Substitutions in a minibinder against UPF0738 protein A6K24_07015

The starting design is a 66-residue minibinder that lays its first strand alongside a strand of its target, the Metabacillus UPF0738 protein A6K24_07015. All structures and binding changes described here are computed predictions, not laboratory observations.

Target sequence: MNKRVELTKAMIDNNSLILHPESNSIEMQGLQAKGQMLVDSDQLAFIYILETADEFVYAGLPHTIWTELREAKDKGLKVILQIKEQNLELVELFDELDYLLENIKGNANYGEEMEKKVVELFSLT

Starting binder: KYLPDLSLYGIYRLMPIEVNGEEVLVIVAFDPDERNYVVQTADGDREVTIDTEDFDEAVERAKEEL

Backbone model:
């Protein structure tokens, strides 16, 4: 069974975008950043893939944090998942996000609402 | 567990579909070189290749073939 965690808290530190999960149900031990992303059009979220030894963990980046995400992307900040004072860099996140933004624009297969939200919040032309 | 290299695909959506009366989370990915869809369960255990360029057809056929 796959795990899903929502990263609903975002704060920009001087050098990093710091993300926190909505709940404390996930632990950092054994967690690795895969550098791959997906789209969840039903939840209006991007998904960053994390992995443990046994399973994938899908980290949701909901539209409610996209303002901070866009700012961090424009500034080239590192993206850090923080759980109980432990940090994990989400490598390749902005490279993957750039690819997704390009693919979503003008593509109905991602869903009309997702396309509109992405264009609005990332100011795509 | 193994996931395809999604950077090589043109569309990749995570979405629930119904398979045999159960909700199954899948990744739907379009391969621009083969011009078809690969639909994989999110746990990586099952996948099907569906020879179509139509996204909606790929999703409907995946419900039957997975």
């Amino acid at each position: 069974m796959n795990k899903r965690v929502e990263l609903t808290k975002a704060m920009i530190d001087n050098n990093s975008l710091i993300l926190h999960p909505e709940s404390n149900s996930i632990e950092m031990q054994g967690l690795q950043a895969k550098g791959q992303m997906l789209v969840d059009s039903d939840q209006l979220a991007f998904i960053y893939i994390l992995e443990t030894a046994d399973e994938f963990v899908y980290a949701g980046l909901p539209h409610t944090i996209w303002t901070e995400l866009r700012e961090a992307k424009d500034k080239g900040l590192k993206v850090i998942l923080q759980i109980k004072e432990q940090n994990l860099e989400l490598v390749e996140l902005f490279d993957e996000l750039d690819y997704l933004l390009e693919n979503i624009k003008g593509n109905a297969n991602y869903g009309e609402e997702m396309e509109k939200k992405v264009v609005e919040l990332f100011s795509l032309t | 567990k193994y996931l395809p290299d999604l950077s090589l695909y043109g569309i990749y959506r995570l979405m629930p579909i119904e398979v045999n009366g159960e909700e199954v989370l899948v990744i739907v990915a379009f391969d621009p070189d083969e011009r078809n869809y690969v639909v994989q369960t999110a746990d990586g255990d099952r996948e099907v290749t569906i020879d179509t360029e139509d996204f909606d057809e790929a999703v409907e056929r995946a419900k039957e073939e997975l």

Binder residues Y12 and L14 form backbone hydrogen bonds with target V39, while binder L6, Y12, L14 and I27 gather around target L38. Binder I11, R13 and F55 meet the patch formed by target N109 and Y110, and binder L3 rests on target I49 and F56. Each variant is compared with the baseline, the best design up to that point. Residues belong to the binder unless marked as the target's.

1. K1Y has no appreciable effect on predicted binding. The terminal lysine only grazes target D54 and F56, whereas tyrosine lies against the latter, and R13 gains a salt bridge to target D42. These contacts bring no clear benefit, so the starting design remains the baseline.

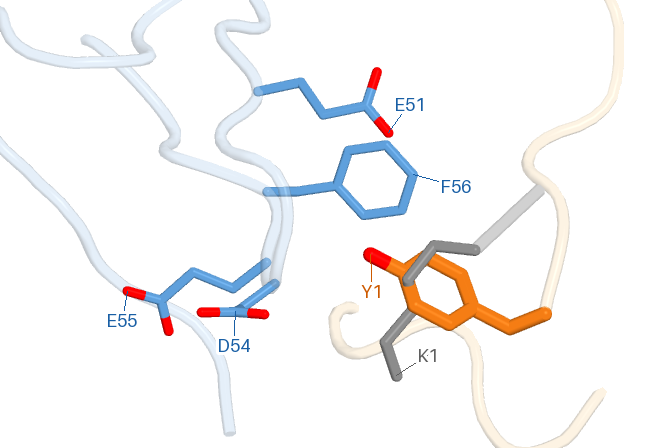
K1Y near target E51, D54, E55 and F56, with the old side chain gray, the new one orange and target residues blue. Only one of the repeated predictions is pictured each time, with dashes for its possible hydrogen bonds; some don't hold up in repeat predictions, and the text doesn't count them.

2. Predicted binding under Y9W+F55A is impaired. Loop residue Y9 has little contact with target N103, while F55, on the helix, leans on target N109. The variant cannot be placed reliably, and either the added bulk at 9 or the missing ring at 55 could be responsible.

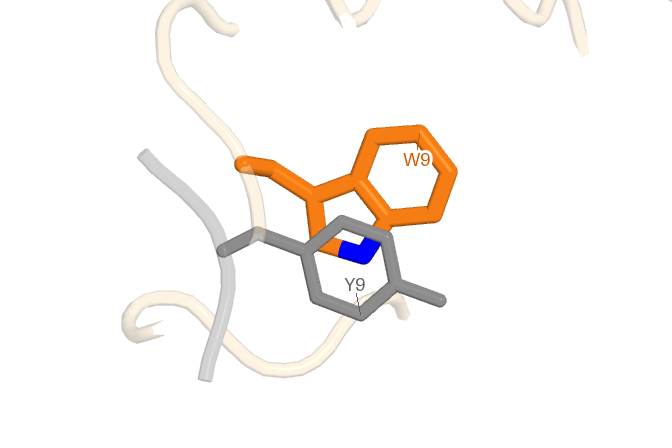
Y9W, with no target residue close enough to be drawn.

3. With Y9N+Y12H, modelled binding stays about where it was. Histidine keeps the strand pairing with target V39, trades contact with target M37 for target Y99, and adds a backbone hydrogen bond to target Y110. The backbones of L8 and N9 also bond to target Y99, but L6 leaves target L38 and R13 loses its bond to target S41. Gains and losses may cancel.

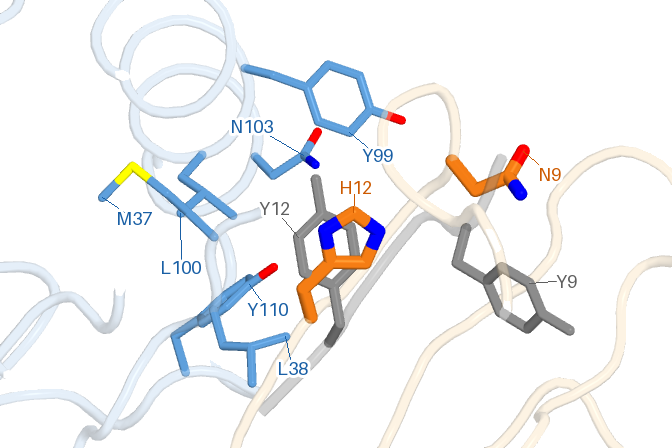
Y9N+Y12H among target M37, L38, Y99, L100, N103 and Y110.

4. R13F likely makes a poorer binder than the baseline, by prediction. From the first strand, arginine hydrogen-bonds to target S41 and the backbone of target N109 while lying against target Y110. Phenylalanine cannot donate those bonds, which may be why no dependable bound arrangement emerges.

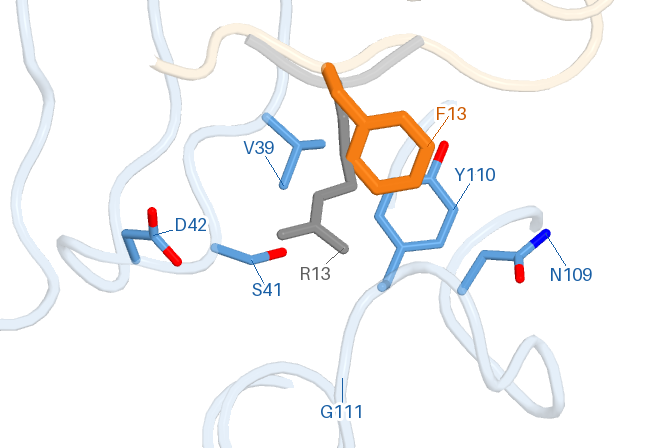
R13F near target S41, D42, N109 and Y110.

5. Compared with the baseline, the binder carrying L6Y shows essentially no change in predicted affinity. This loop residue leaves target L38 for target E96 and L100 and hydrogen-bonds to the backbone of target M37. Among other shifts, Y12 loses contact with target L100, suggesting that the two tyrosines compete for one surface.

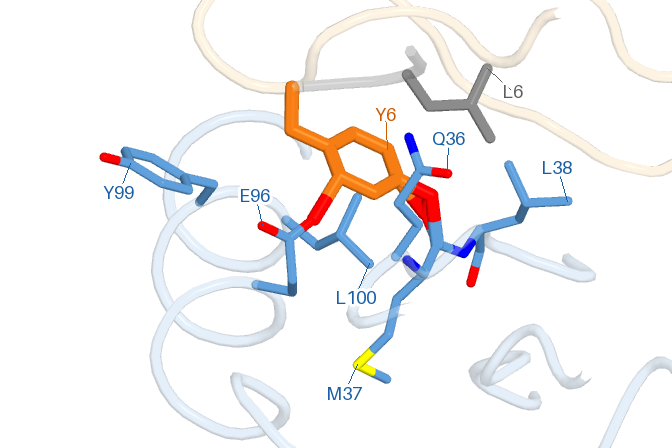
L6Y near target M37, L38, E96 and L100, with the old binder laid onto the new pose.

6. Per the model, R13G probably lowers affinity sharply. Glycine removes the whole side chain that reaches target S41, N109 and Y110, and the binder's placement becomes uncertain. Its flexibility may also loosen the pairing strand.

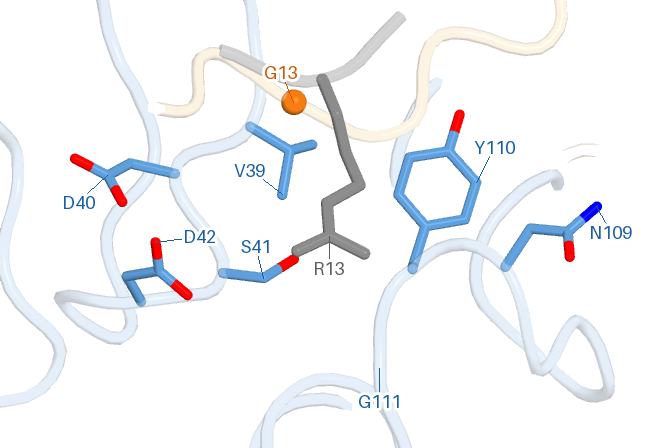
R13G laid onto the earlier design's pose, near target S41, D42, N109 and Y110.

7. L6F+I27T weakens predicted binding. L6 and I27, the latter on the second strand, both touch target L38, and the variant has no trustworthy pose. A rigid ring and a smaller, polar threonine may cover that leucine poorly, though their effects cannot be separated.

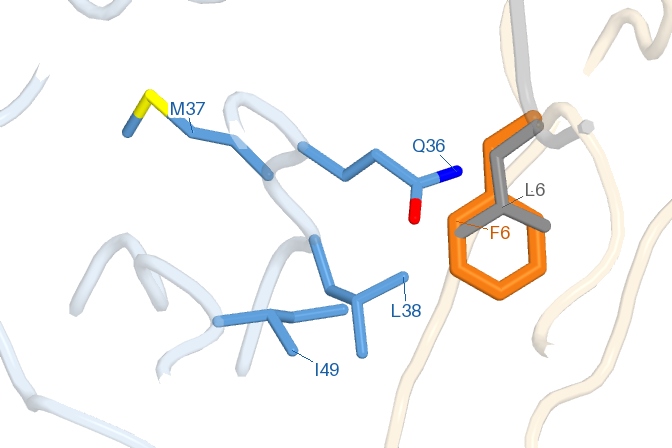
L6F near target Q36, M37, L38 and I49.

8. Modelled binding under P16K is preserved. Proline sits on the first strand at the fringe of the interface, just brushing target D42. Lysine finds no lasting partner despite that nearby negative charge, which pairs with R13 instead.

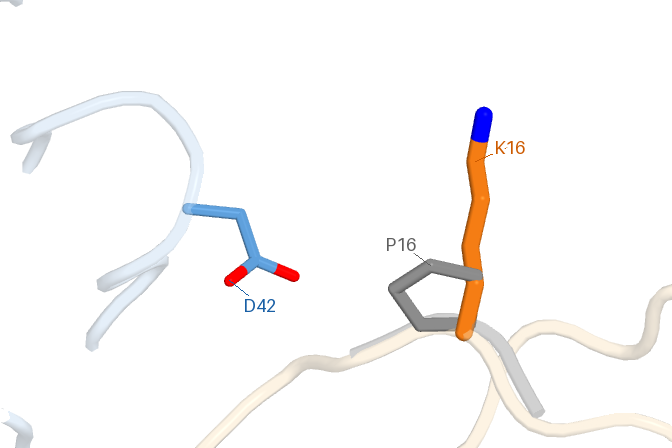
P16K near target D42.

9. When it comes to L3I, predicted binding holds level. Both isomers reach from the loop to target I49 and F56, as suits their similar size and hydrophobicity. Elsewhere, R13 swaps its bond to target S41 for a salt bridge to target D42, and Y12 leaves target M37.

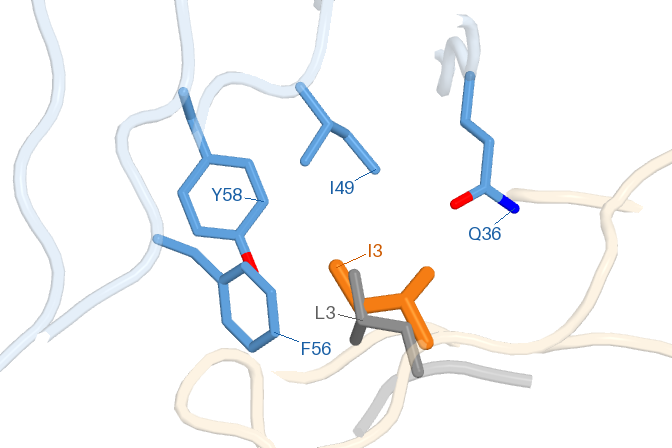
L3I near target Q36, I49, F56 and Y58.

10. L3F is predicted to be roughly on par with the baseline. The ring keeps the contacts with target I49 and F56 and extends to target Q36. This site appears to accept a larger hydrophobic group without rewarding it.

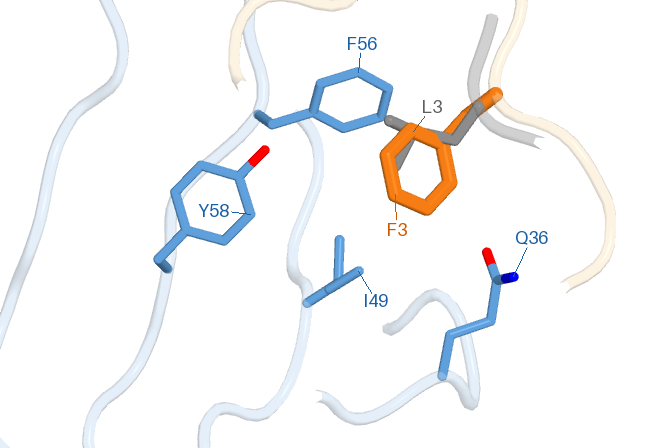
L3F near target Q36, I49, F56 and Y58.

11. Relative to the baseline, the binder carrying K1R shows no real change in computed affinity. Arginine meets target F56 more fully than lysine does, and R13 pairs with target D42, but L6 and Y12 lose contact with target L38 and M37, respectively. The starting design is still the baseline.

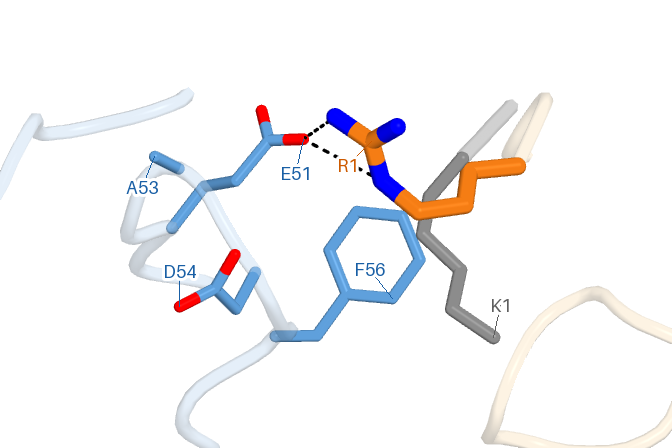
K1R near target E51, A53, D54 and F56.

12. Per the model, I11F probably boosts affinity. This strand position still touches target N109 and Y110, but a broad aromatic face may fit the amide and the ring better than isoleucine does. R13 exchanges its bond to target S41 for the salt bridge to target D42, a shift also seen without any gain, and Y12 loses its backbone pairing with target V39. I11F enters the baseline.

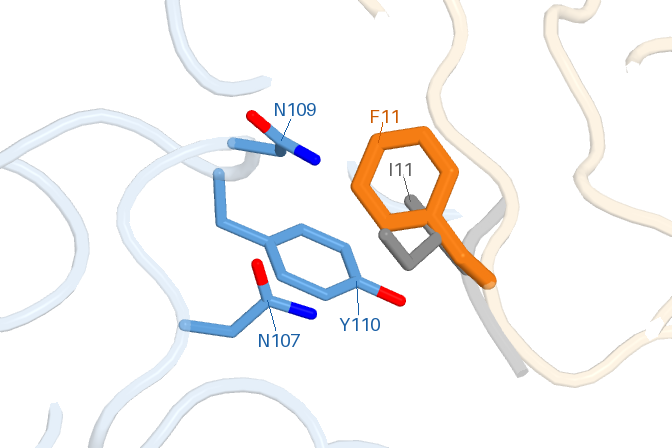
I11F near target N107, N109 and Y110.

13. G10E has no clear effect on predicted binding. Position 10, on the first strand, bonds to target N103 through its backbone, which glutamate does just as glycine does. L6 gains contact with target Q36, but the new side chain finds no partner, and the substitution is not kept.

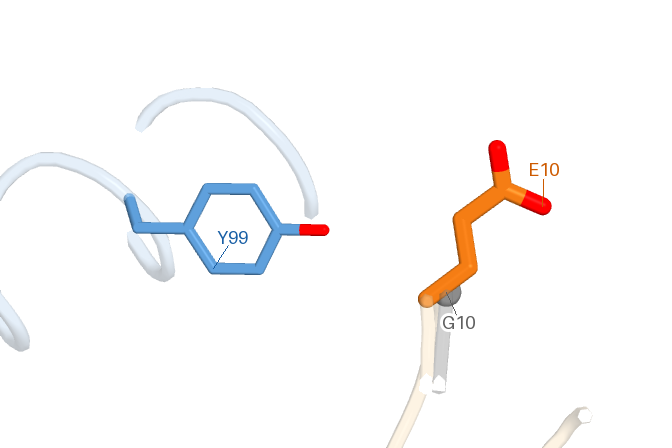
G10E near target Y99.

14. Predicted binding under F55E is severely impaired, and the complex has no well-defined arrangement. The phenylalanine shares target N109 with F11, and a charged group is probably a poor replacement for that nonpolar cover. Disturbed packing of the binder's own helix could also contribute.

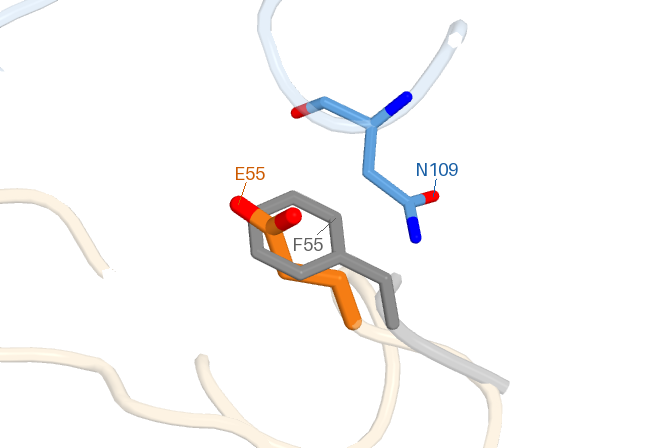
F55E near target N109.

15. With G10E+Y12V, modelled binding gets better. E10 keeps the backbone bond to target N103. Valine gives up the tyrosine's contacts with target Y99 and L100, retains those with target L38 and Y110, and restores backbone pairing with target V39. Since G10E alone is neutral, the compact, strand-favoring valine is the likelier cause, though the two may cooperate. Both join I11F in the baseline.

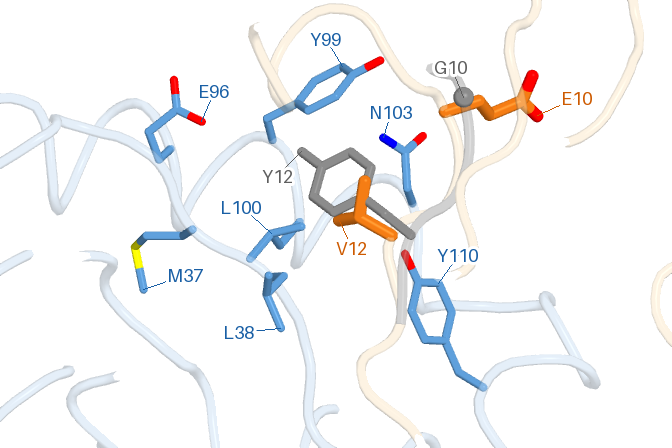
G10E+Y12V near target L38, Y99, L100, N103 and Y110.

16. L6Y is now predicted to make a far better binder than the baseline. Tyrosine keeps the leucine's contact with target L38, reaches target I49 and forms a backbone hydrogen bond to target Q36, while I27 gains contact with target Y58. In variant 5, the same substitution is neutral and points toward target E96 and L100. The intervening changes at positions 10 to 12 apparently let it settle differently. L6Y is carried forward.

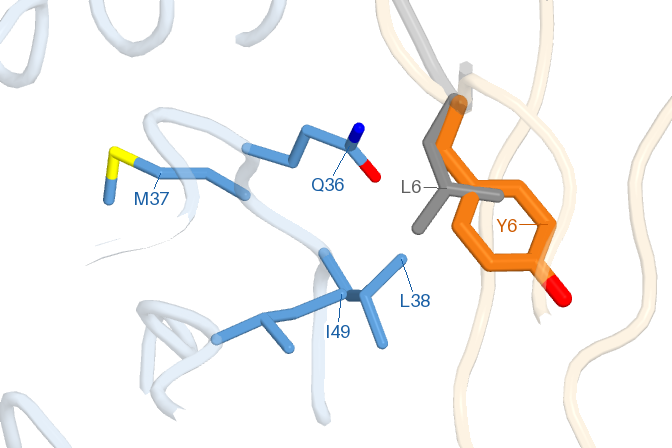
L6Y near target Q36, M37, L38 and I49.

17. Compared with the baseline, the binder carrying R13I shows a large loss of predicted affinity. Arginine supplies a salt bridge to target D42, a hydrogen bond to the backbone of target N109, and contact with target S41 and Y110. Isoleucine merely skims the site, and Y6 loses its bond to target Q36. As with phenylalanine and glycine, the missing feature seems to be a long side chain with a charged, hydrogen-bonding tip.

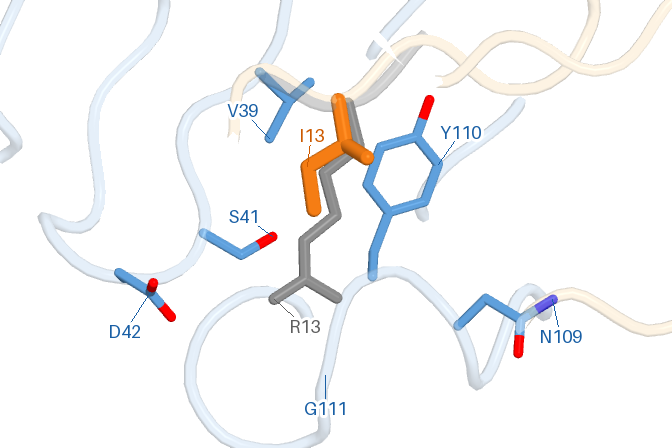
R13I near target V39, S41, D42, N109 and Y110.

18. Per the model, F11G+V12R probably lowers affinity. R12 gains a salt bridge to target E96, a bond to the backbone of target M37, and contact with target Y99 and L100. G11 makes backbone bonds to target N103 and Y110 but has no ring to cover target N109 and Y110, while D5 and E10 lose their bonds to target Q36 and N103, respectively. Losing the ring may outweigh the new polar contacts, although neither substitution is tested alone.

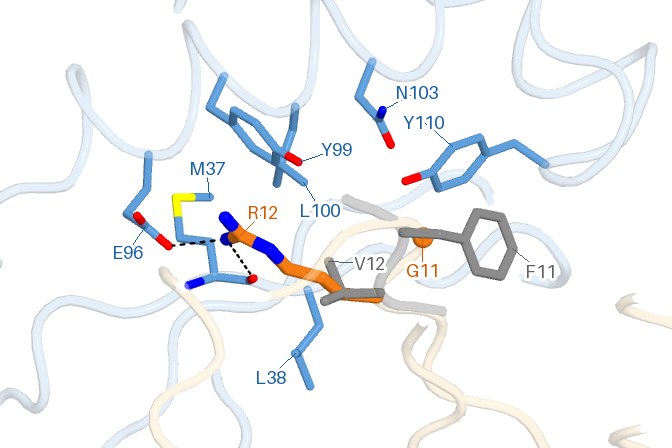
F11G+V12R near target M37, E96, Y99, L100, N103 and Y110.

19. F11M+L14E greatly weakens predicted binding, leaving no credible bound pose. L14 lies on the pairing strand against target L38 and I47, where burying a carboxylate would probably be costly. Methionine also removes the ring facing target N109 and Y110, so the loss cannot be assigned to one substitution.

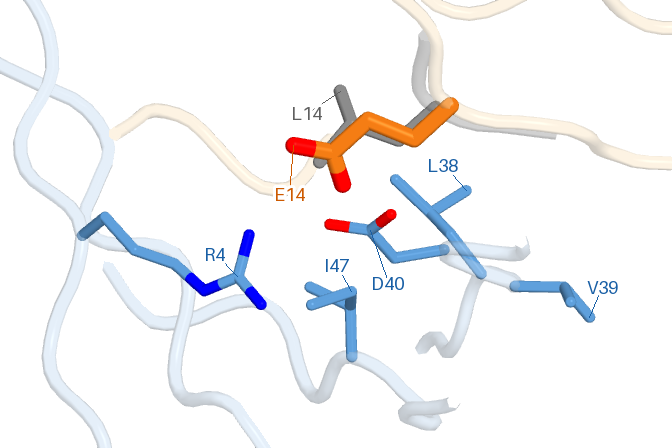
L14E laid onto the earlier design's pose, near target R4, L38, V39, D40 and I47.

The best design is variant 16, which carries L6Y+G10E+I11F+Y12V. It has a confidently modelled interface and is predicted to bind far better than the starting design.

Final binder: KYLPDYSLYEFVRLMPIEVNGEEVLVIVAFDPDERNYVVQTADGDREVTIDTEDFDEAVERAKEEL

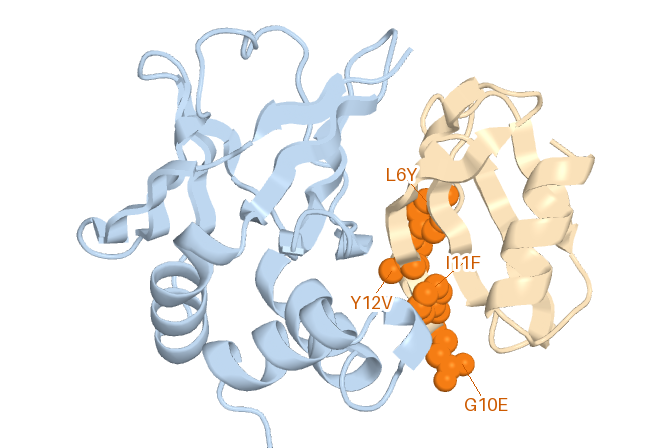
The whole final complex, with the target pale blue, the binder pale orange and the side chains that differ from the start as orange spheres.

For this target, the predictions favor a binder strand that pairs with target V39 through positions 12 and 14, with a compact valine at 12 and a nonpolar leucine at 14. These residues and I27 cover target L38, joined by a tyrosine at 6, which helps once E10, F11 and V12 are present. Around target N109 and Y110, the predictions favor phenylalanines at 11 and 55 and an arginine at 13 that also reaches target D42. Position 3 accepts each hydrophobic residue tried, and the changes tried singly at 1, 10 and 16 make little difference. The substitutions to avoid are those that replace R13 with a nonpolar residue or glycine, or put an acid at 55. Paired substitutions suggest, less firmly, also avoiding loss of the ring at 11 and polar or charged residues at 14 and 27.